Target, the CLAVATA1 receptor kinase from Perkinsela sp. CCAP 1560/4: MMFPIFLLAHEHETFGQAHEFQLFLMRKILGARQARHPLHETRLVESDMREDDVCIWRGVQCTKGIVTGIVWKQGIRSISLQTVLYEWFPPSIETIDFERLCTRDYVETRCLPGKLRHFRVVACRLRGPFDMQTLPVLLEMLDIRKNDFSGVVHLDLLPQTIQIINLSGNRFTKALVCNHRLPVALQRAYLTQSDEVMFRCICTDEKTLDARLEVGNRSQ

Starting minibinder: MSEKELNKKLYEFYLDLAKKLKEEVEKSGKPKASIKLIRYDEKGKIKYSIEVEVSKDKYTITLYGKDVKGNLKRFDDIEEAALYLNYYIPYLEA

Every structure and every effect on binding described here is a computed prediction, not a measurement.

What does L63I/R74T/Y91L do to the starting baseline? Binder Leu63 has no steady contact, Arg74 forms a salt bridge with target Glu108 near target Arg110, and Tyr91 rests against target Phe21, Pro91 and Ser92.

Prediction: The variant ranks lower and is dropped. It cannot be placed reliably on the target, so blaming the lost charge or aromatic ring is only a guess.

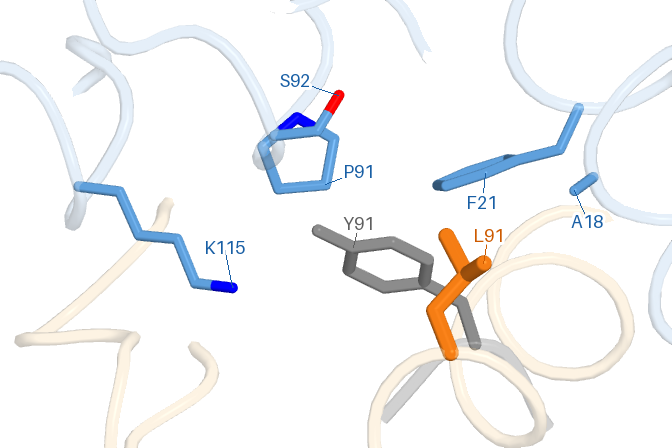
Y91L overlaid on the baseline pose near target Phe21 and Pro91, with the old side chain gray, the new one orange and target residues blue. The close-ups each come from a single predicted structure, whose polar contacts are dashed; only those that persist from model to model count as bonds in the text.

How does K73R fare? Binder Lys73 lies against target Glu87 and Trp88 and hydrogen-bonds to the backbone of target Phe89.

Prediction: It ranks about the same, and the baseline stays. Arginine adds a hydrogen bond to the target's Glu87 backbone, but binder Arg74 loses its salt bridge, so gains and losses may cancel.

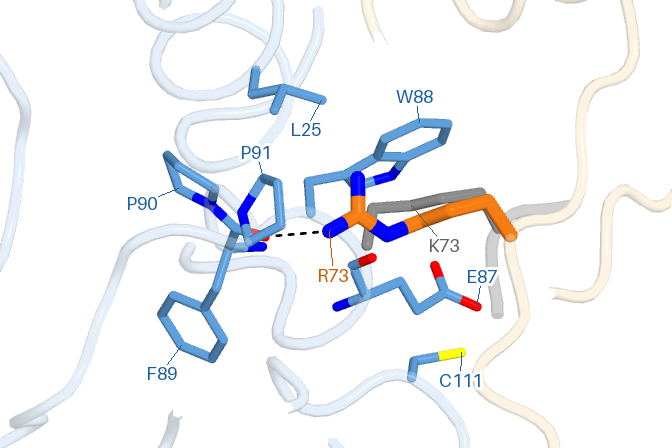
K73R beside target Glu87, Trp88 and Phe89.

What about E3N? Binder Glu3, in the first helix, sits near target Glu13.

Prediction: The variant is predicted to bind better and becomes the baseline. Asn3 only brushes target His10 and His12, so the likely benefit is relief of repulsion between two negative charges.

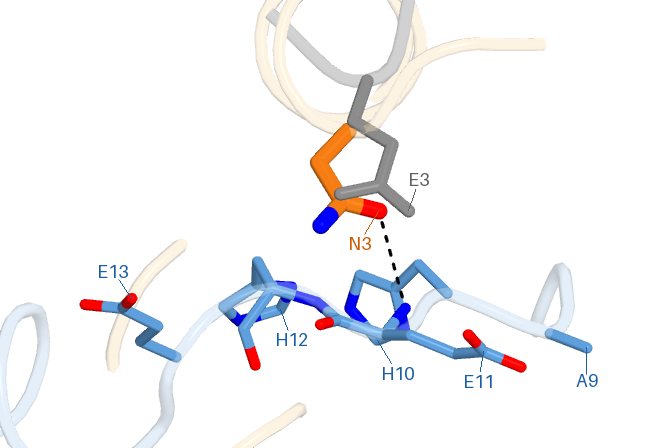
E3N near target His10, His12 and Glu13.

What follows from G70N? Binder Gly70, in a loop, grazes target Arg110.

Prediction: The edit is expected to reduce affinity and is not kept. Asn70 settles against target Arg110, and binder Glu93 meets target Ala9. These gains do not explain the result; perhaps the loop needs glycine's backbone freedom.

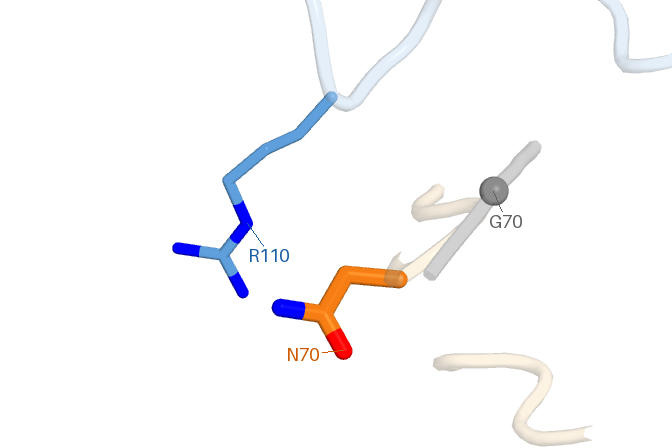
G70N beside target Arg110.

How does K43N/P90N/Y91F compare? The binder's loop residue Lys43 has no lasting contact. In its second helix, Pro90 grazes target Gln17 and Tyr91 rests on target Pro91.

Prediction: This variant ranks higher, and all three edits carry forward. Phe91 contacts target Phe21, Ile66, Pro91 and Ser92, Asn90 skims target Thr14 and Gln17, and Asn43 stays free. A ring without a hydroxyl may suit that largely nonpolar patch, though no edit is isolated.

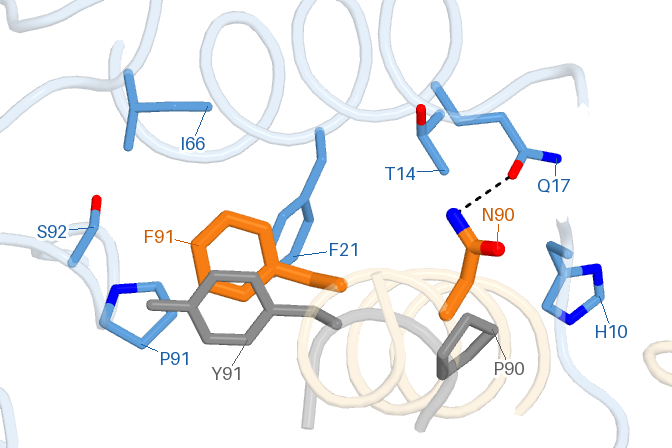
Y91F and P90N with target Gln17, Phe21, Ile66 and Pro91.

What happens with L72I/N90L/E93F? Binder Leu72 pairs its backbone with target Arg110 and touches target Cys111. Binder Asn90 skims target Thr14 and Gln17, while Glu93 has no steady partner.

Prediction: Binding is predicted to be far worse, so the baseline stands. Ile72 loses target Cys111, Leu90 meets target His10, and Phe93 finds no partner. Binder Asn71 also loses its backbone pairing with target Arg110 and Leu112, suggesting a disturbed loop.

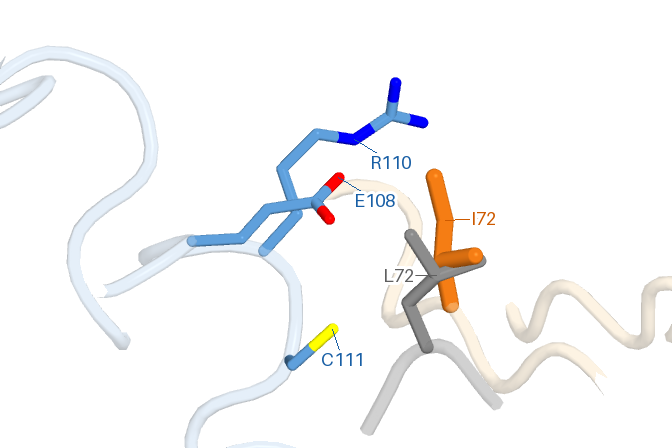
L72I beside target Glu108, Arg110 and Cys111.

Does V68T matter? Binder Val68, in the same loop, lightly touches target Gly114.

Prediction: It ranks lower and is set aside. Thr68 grazes target Val137, and although new hydrogen bonds form nearby, binder Asn71 loses its backbone pairing and its contact with target Pro91. A polar replacement of similar size may be enough to shift this loop.

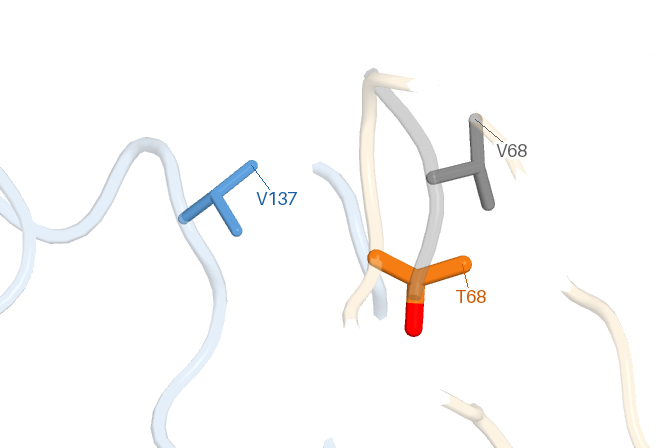
V68T near target Val137, with the old binder overlaid on the new pose.

Where does N3Y/Y40F/I89A land? Binder Asn3 brushes target Glu11 and Glu13, Tyr40 grazes target Met2, and Ile89 lies against target Leu7.

Prediction: The variant is expected to reduce affinity and is dropped. Tyr3 contacts target Phe6 and Glu13 and hydrogen-bonds to target Gln17, while Phe40 and Ala89 meet target Met2 and Phe3, respectively. The added contacts do not explain the decline.

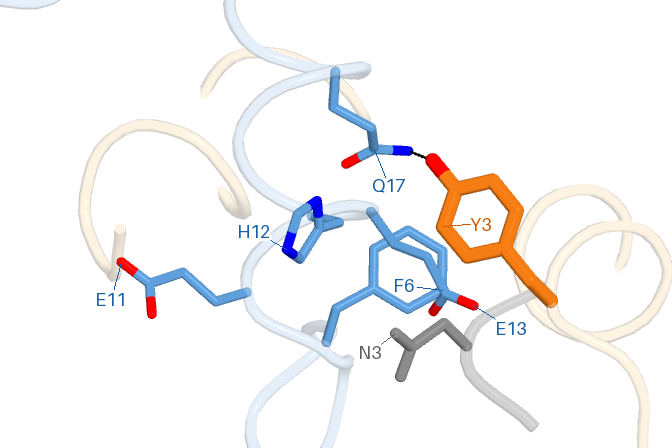
N3Y with target Phe6, Glu13 and Gln17.

What does Y48V/L72M/N86Q do? Binder Tyr48, on a strand, grazes target Leu7, Leu72 holds target Arg110 and Cys111, and Asn86 has no steady contact.

Prediction: It ranks far lower, leaving the baseline unchanged. Met72 keeps leucine's contacts and reaches target Glu108, whose salt bridge with binder Arg74 disappears. Neither Val48 nor Gln86 engages the target. The lost bridge, or poorer packing within the binder, could be responsible.

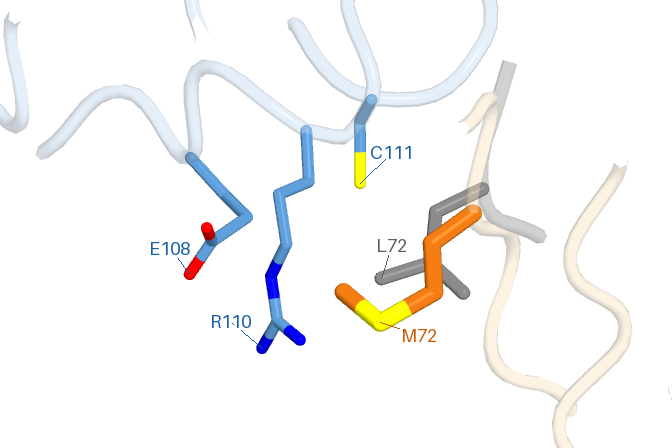
L72M with target Glu108, Arg110 and Cys111.

How about K4F/Y14F/F91Y? In the binder's first helix, Lys4 is free and Tyr14 brushes target Phe6 and Leu7. Binder Phe91 occupies the target patch around Ile66 and Pro91.

Prediction: The variant is predicted to bind far worse and is discarded. Phe4 meets target Glu20, Phe14 has no steady contact, and Tyr91 loses target Ile66. Binder Asn71 again gives up its backbone pairing, which may contribute, but no single edit can be blamed.

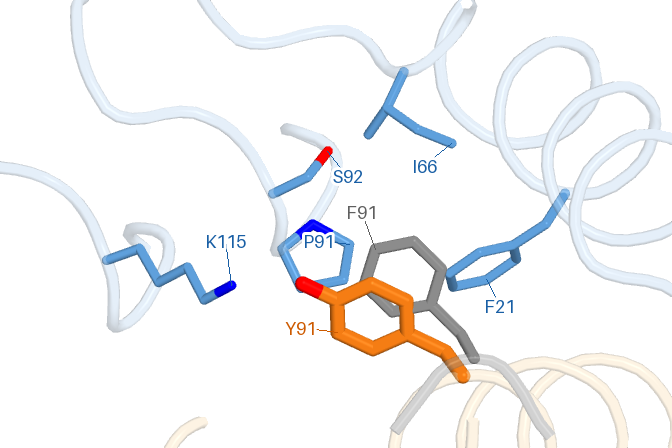
F91Y with target Phe21, Ile66, Pro91 and Ser92.

What does G70N do on the present baseline? Binder Gly70 now grazes target Arg110 and Leu112.

Prediction: It ranks lower here too, so glycine stays. Asn70 only brushes target Arg110, and binder Asn71 loses its backbone pairing, supporting the idea that glycine helps shape the loop.

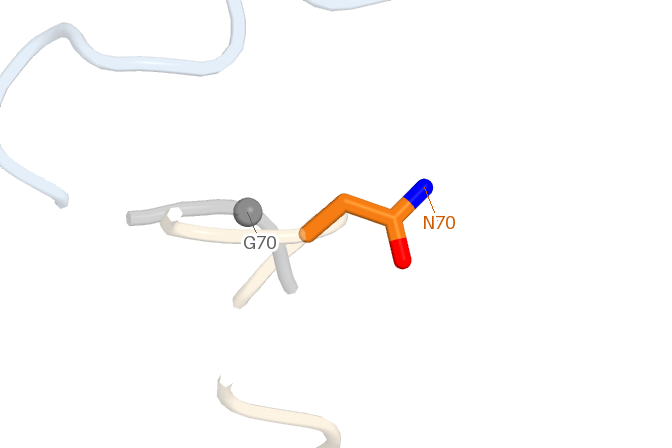
G70N, with the old binder overlaid on the new pose.

What comes of L37Q/E80A/F91H? Binder Leu37 skims target Phe3, Glu80 touches target Phe24 and forms a salt bridge with target Lys28, and Phe91 sits on its nonpolar patch.

Prediction: These edits are expected to reduce affinity sharply and are not kept. No dependable bound arrangement emerges. Removing a salt bridge while making two hydrophobic positions polar is a plausible cause.

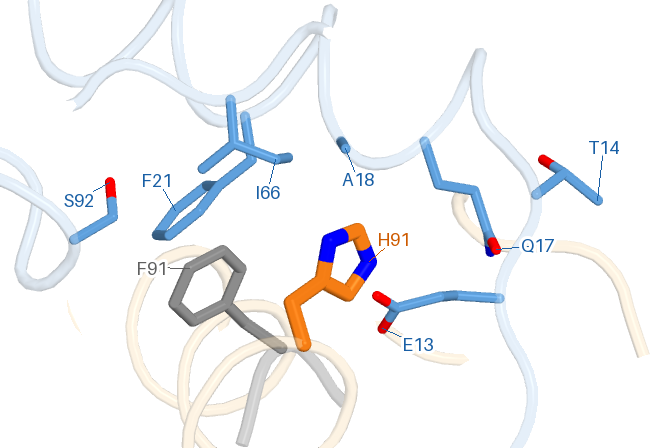
F91H with target Gln17, Phe21, Ile66 and Ser92.

How does E23K/L72M/Y88F fare? Binder Glu23 has no steady contact, Leu72 holds target Arg110 and Cys111, and Tyr88 lies against target Phe21 and Pro91.

Prediction: The variant is predicted to bind better and becomes the baseline. Lys23 stays free, Met72 preserves leucine's contacts, and Phe88 keeps target Pro91. Binder Lys73, Leu83 and Tyr87 gain target Leu25, Phe21 and Ala18, respectively, while some other contacts lapse. The second helix may sit more favorably, though the credit cannot be divided. L72M has now appeared in both a better and a much worse variant, so its own effect is unclear.

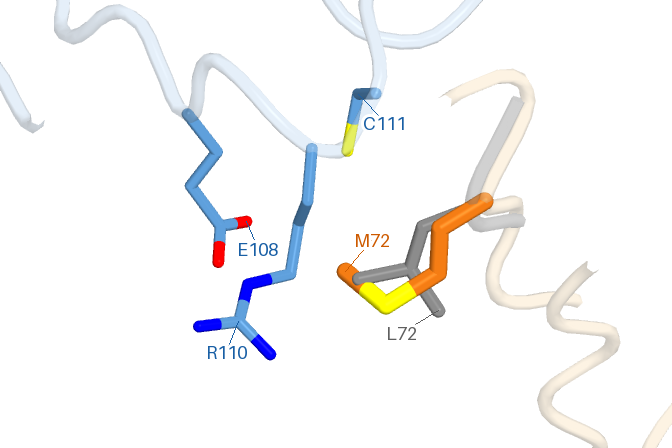
L72M near target Glu108, Arg110 and Cys111.

What is the effect of I38L/K69E/N71Q? Binder Ile38 touches target Met2. Binder Lys69 hydrogen-bonds to the target's Gln133 backbone and rests on its Val137. Binder Asn71 bonds to the target backbone at Arg110, Leu112 and Gly114 and contacts target Pro91 and Pro113.

Prediction: It ranks far lower and is dropped. Leu38 adds backbone bonds to target Phe3 and Ile5, but Glu69 disengages, Gln71 retains only target Leu112 and Pro113, and binder Arg74 loses its salt bridge. The loosened loop probably outweighs the gains.

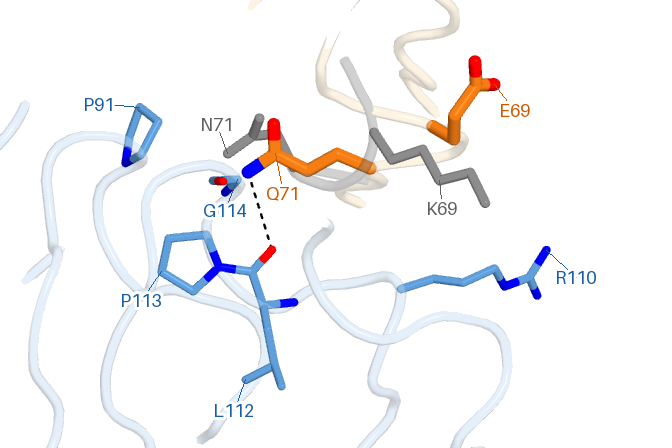
N71Q and K69E near target Arg110, Leu112 and Pro113, with the old binder overlaid on the new pose.

What does F91I change? Binder Phe91 now rests against target Pro91, Ser92 and Lys115.

Prediction: The edit is expected to reduce affinity, so phenylalanine stays. Ile91 only grazes target Ile66, Ser92 and Lys115, suggesting that a shorter, branched side chain cannot cover the patch as the ring does.

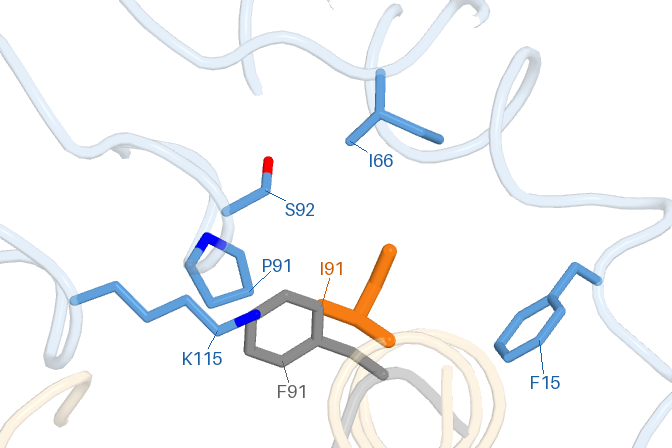
F91I with target Ile66, Pro91, Ser92 and Lys115.

The best design carries E3N/E23K/K43N/L72M/Y88F/P90N/Y91F, ranks far higher than the start and has a confidently predicted interface: MSNKELNKKLYEFYLDLAKKLKKEVEKSGKPKASIKLIRYDENGKIKYSIEVEVSKDKYTITLYGKDVKGNMKRFDDIEEAALYLNYFINFLEA

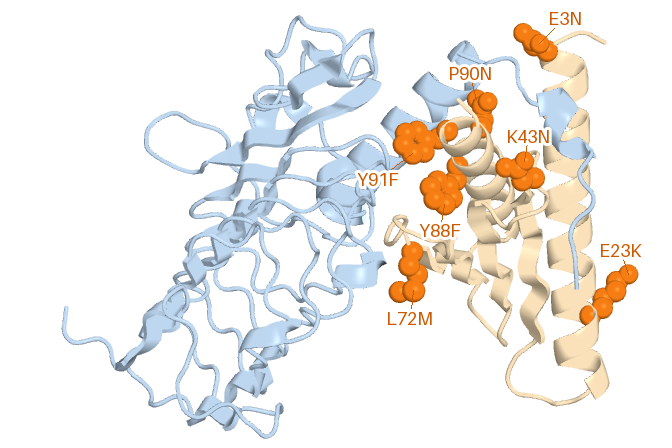
The whole final complex, with the target pale blue, the binder pale orange and side chains that differ from the start as orange spheres.

Against this target, the predictions favor a binder loop that pairs with the target backbone at Arg110 and Leu112. Binder Asn71 and an unbranched or leucine-like hydrophobic residue at 72 supply that pairing, Lys69 reaches target Gln133, and Val68 and Gly70 appear to maintain the shape. A long basic side chain at binder position 73 lies on target Trp88, while binder Arg74 and Glu80 complement the charges of target Glu108 and Lys28.

They also favor a hydrophobic, largely aromatic helix face, with binder Leu83, Tyr84, Tyr87, Phe88 and Phe91 covering the region around target Phe21 and Pro91. Phenylalanine is the preferred residue among those tried at binder position 91. The predictions argue against a negative charge near target Glu13, giving up the ring at binder position 91, and disturbing the loop's backbone pairing, even when new contacts appear elsewhere.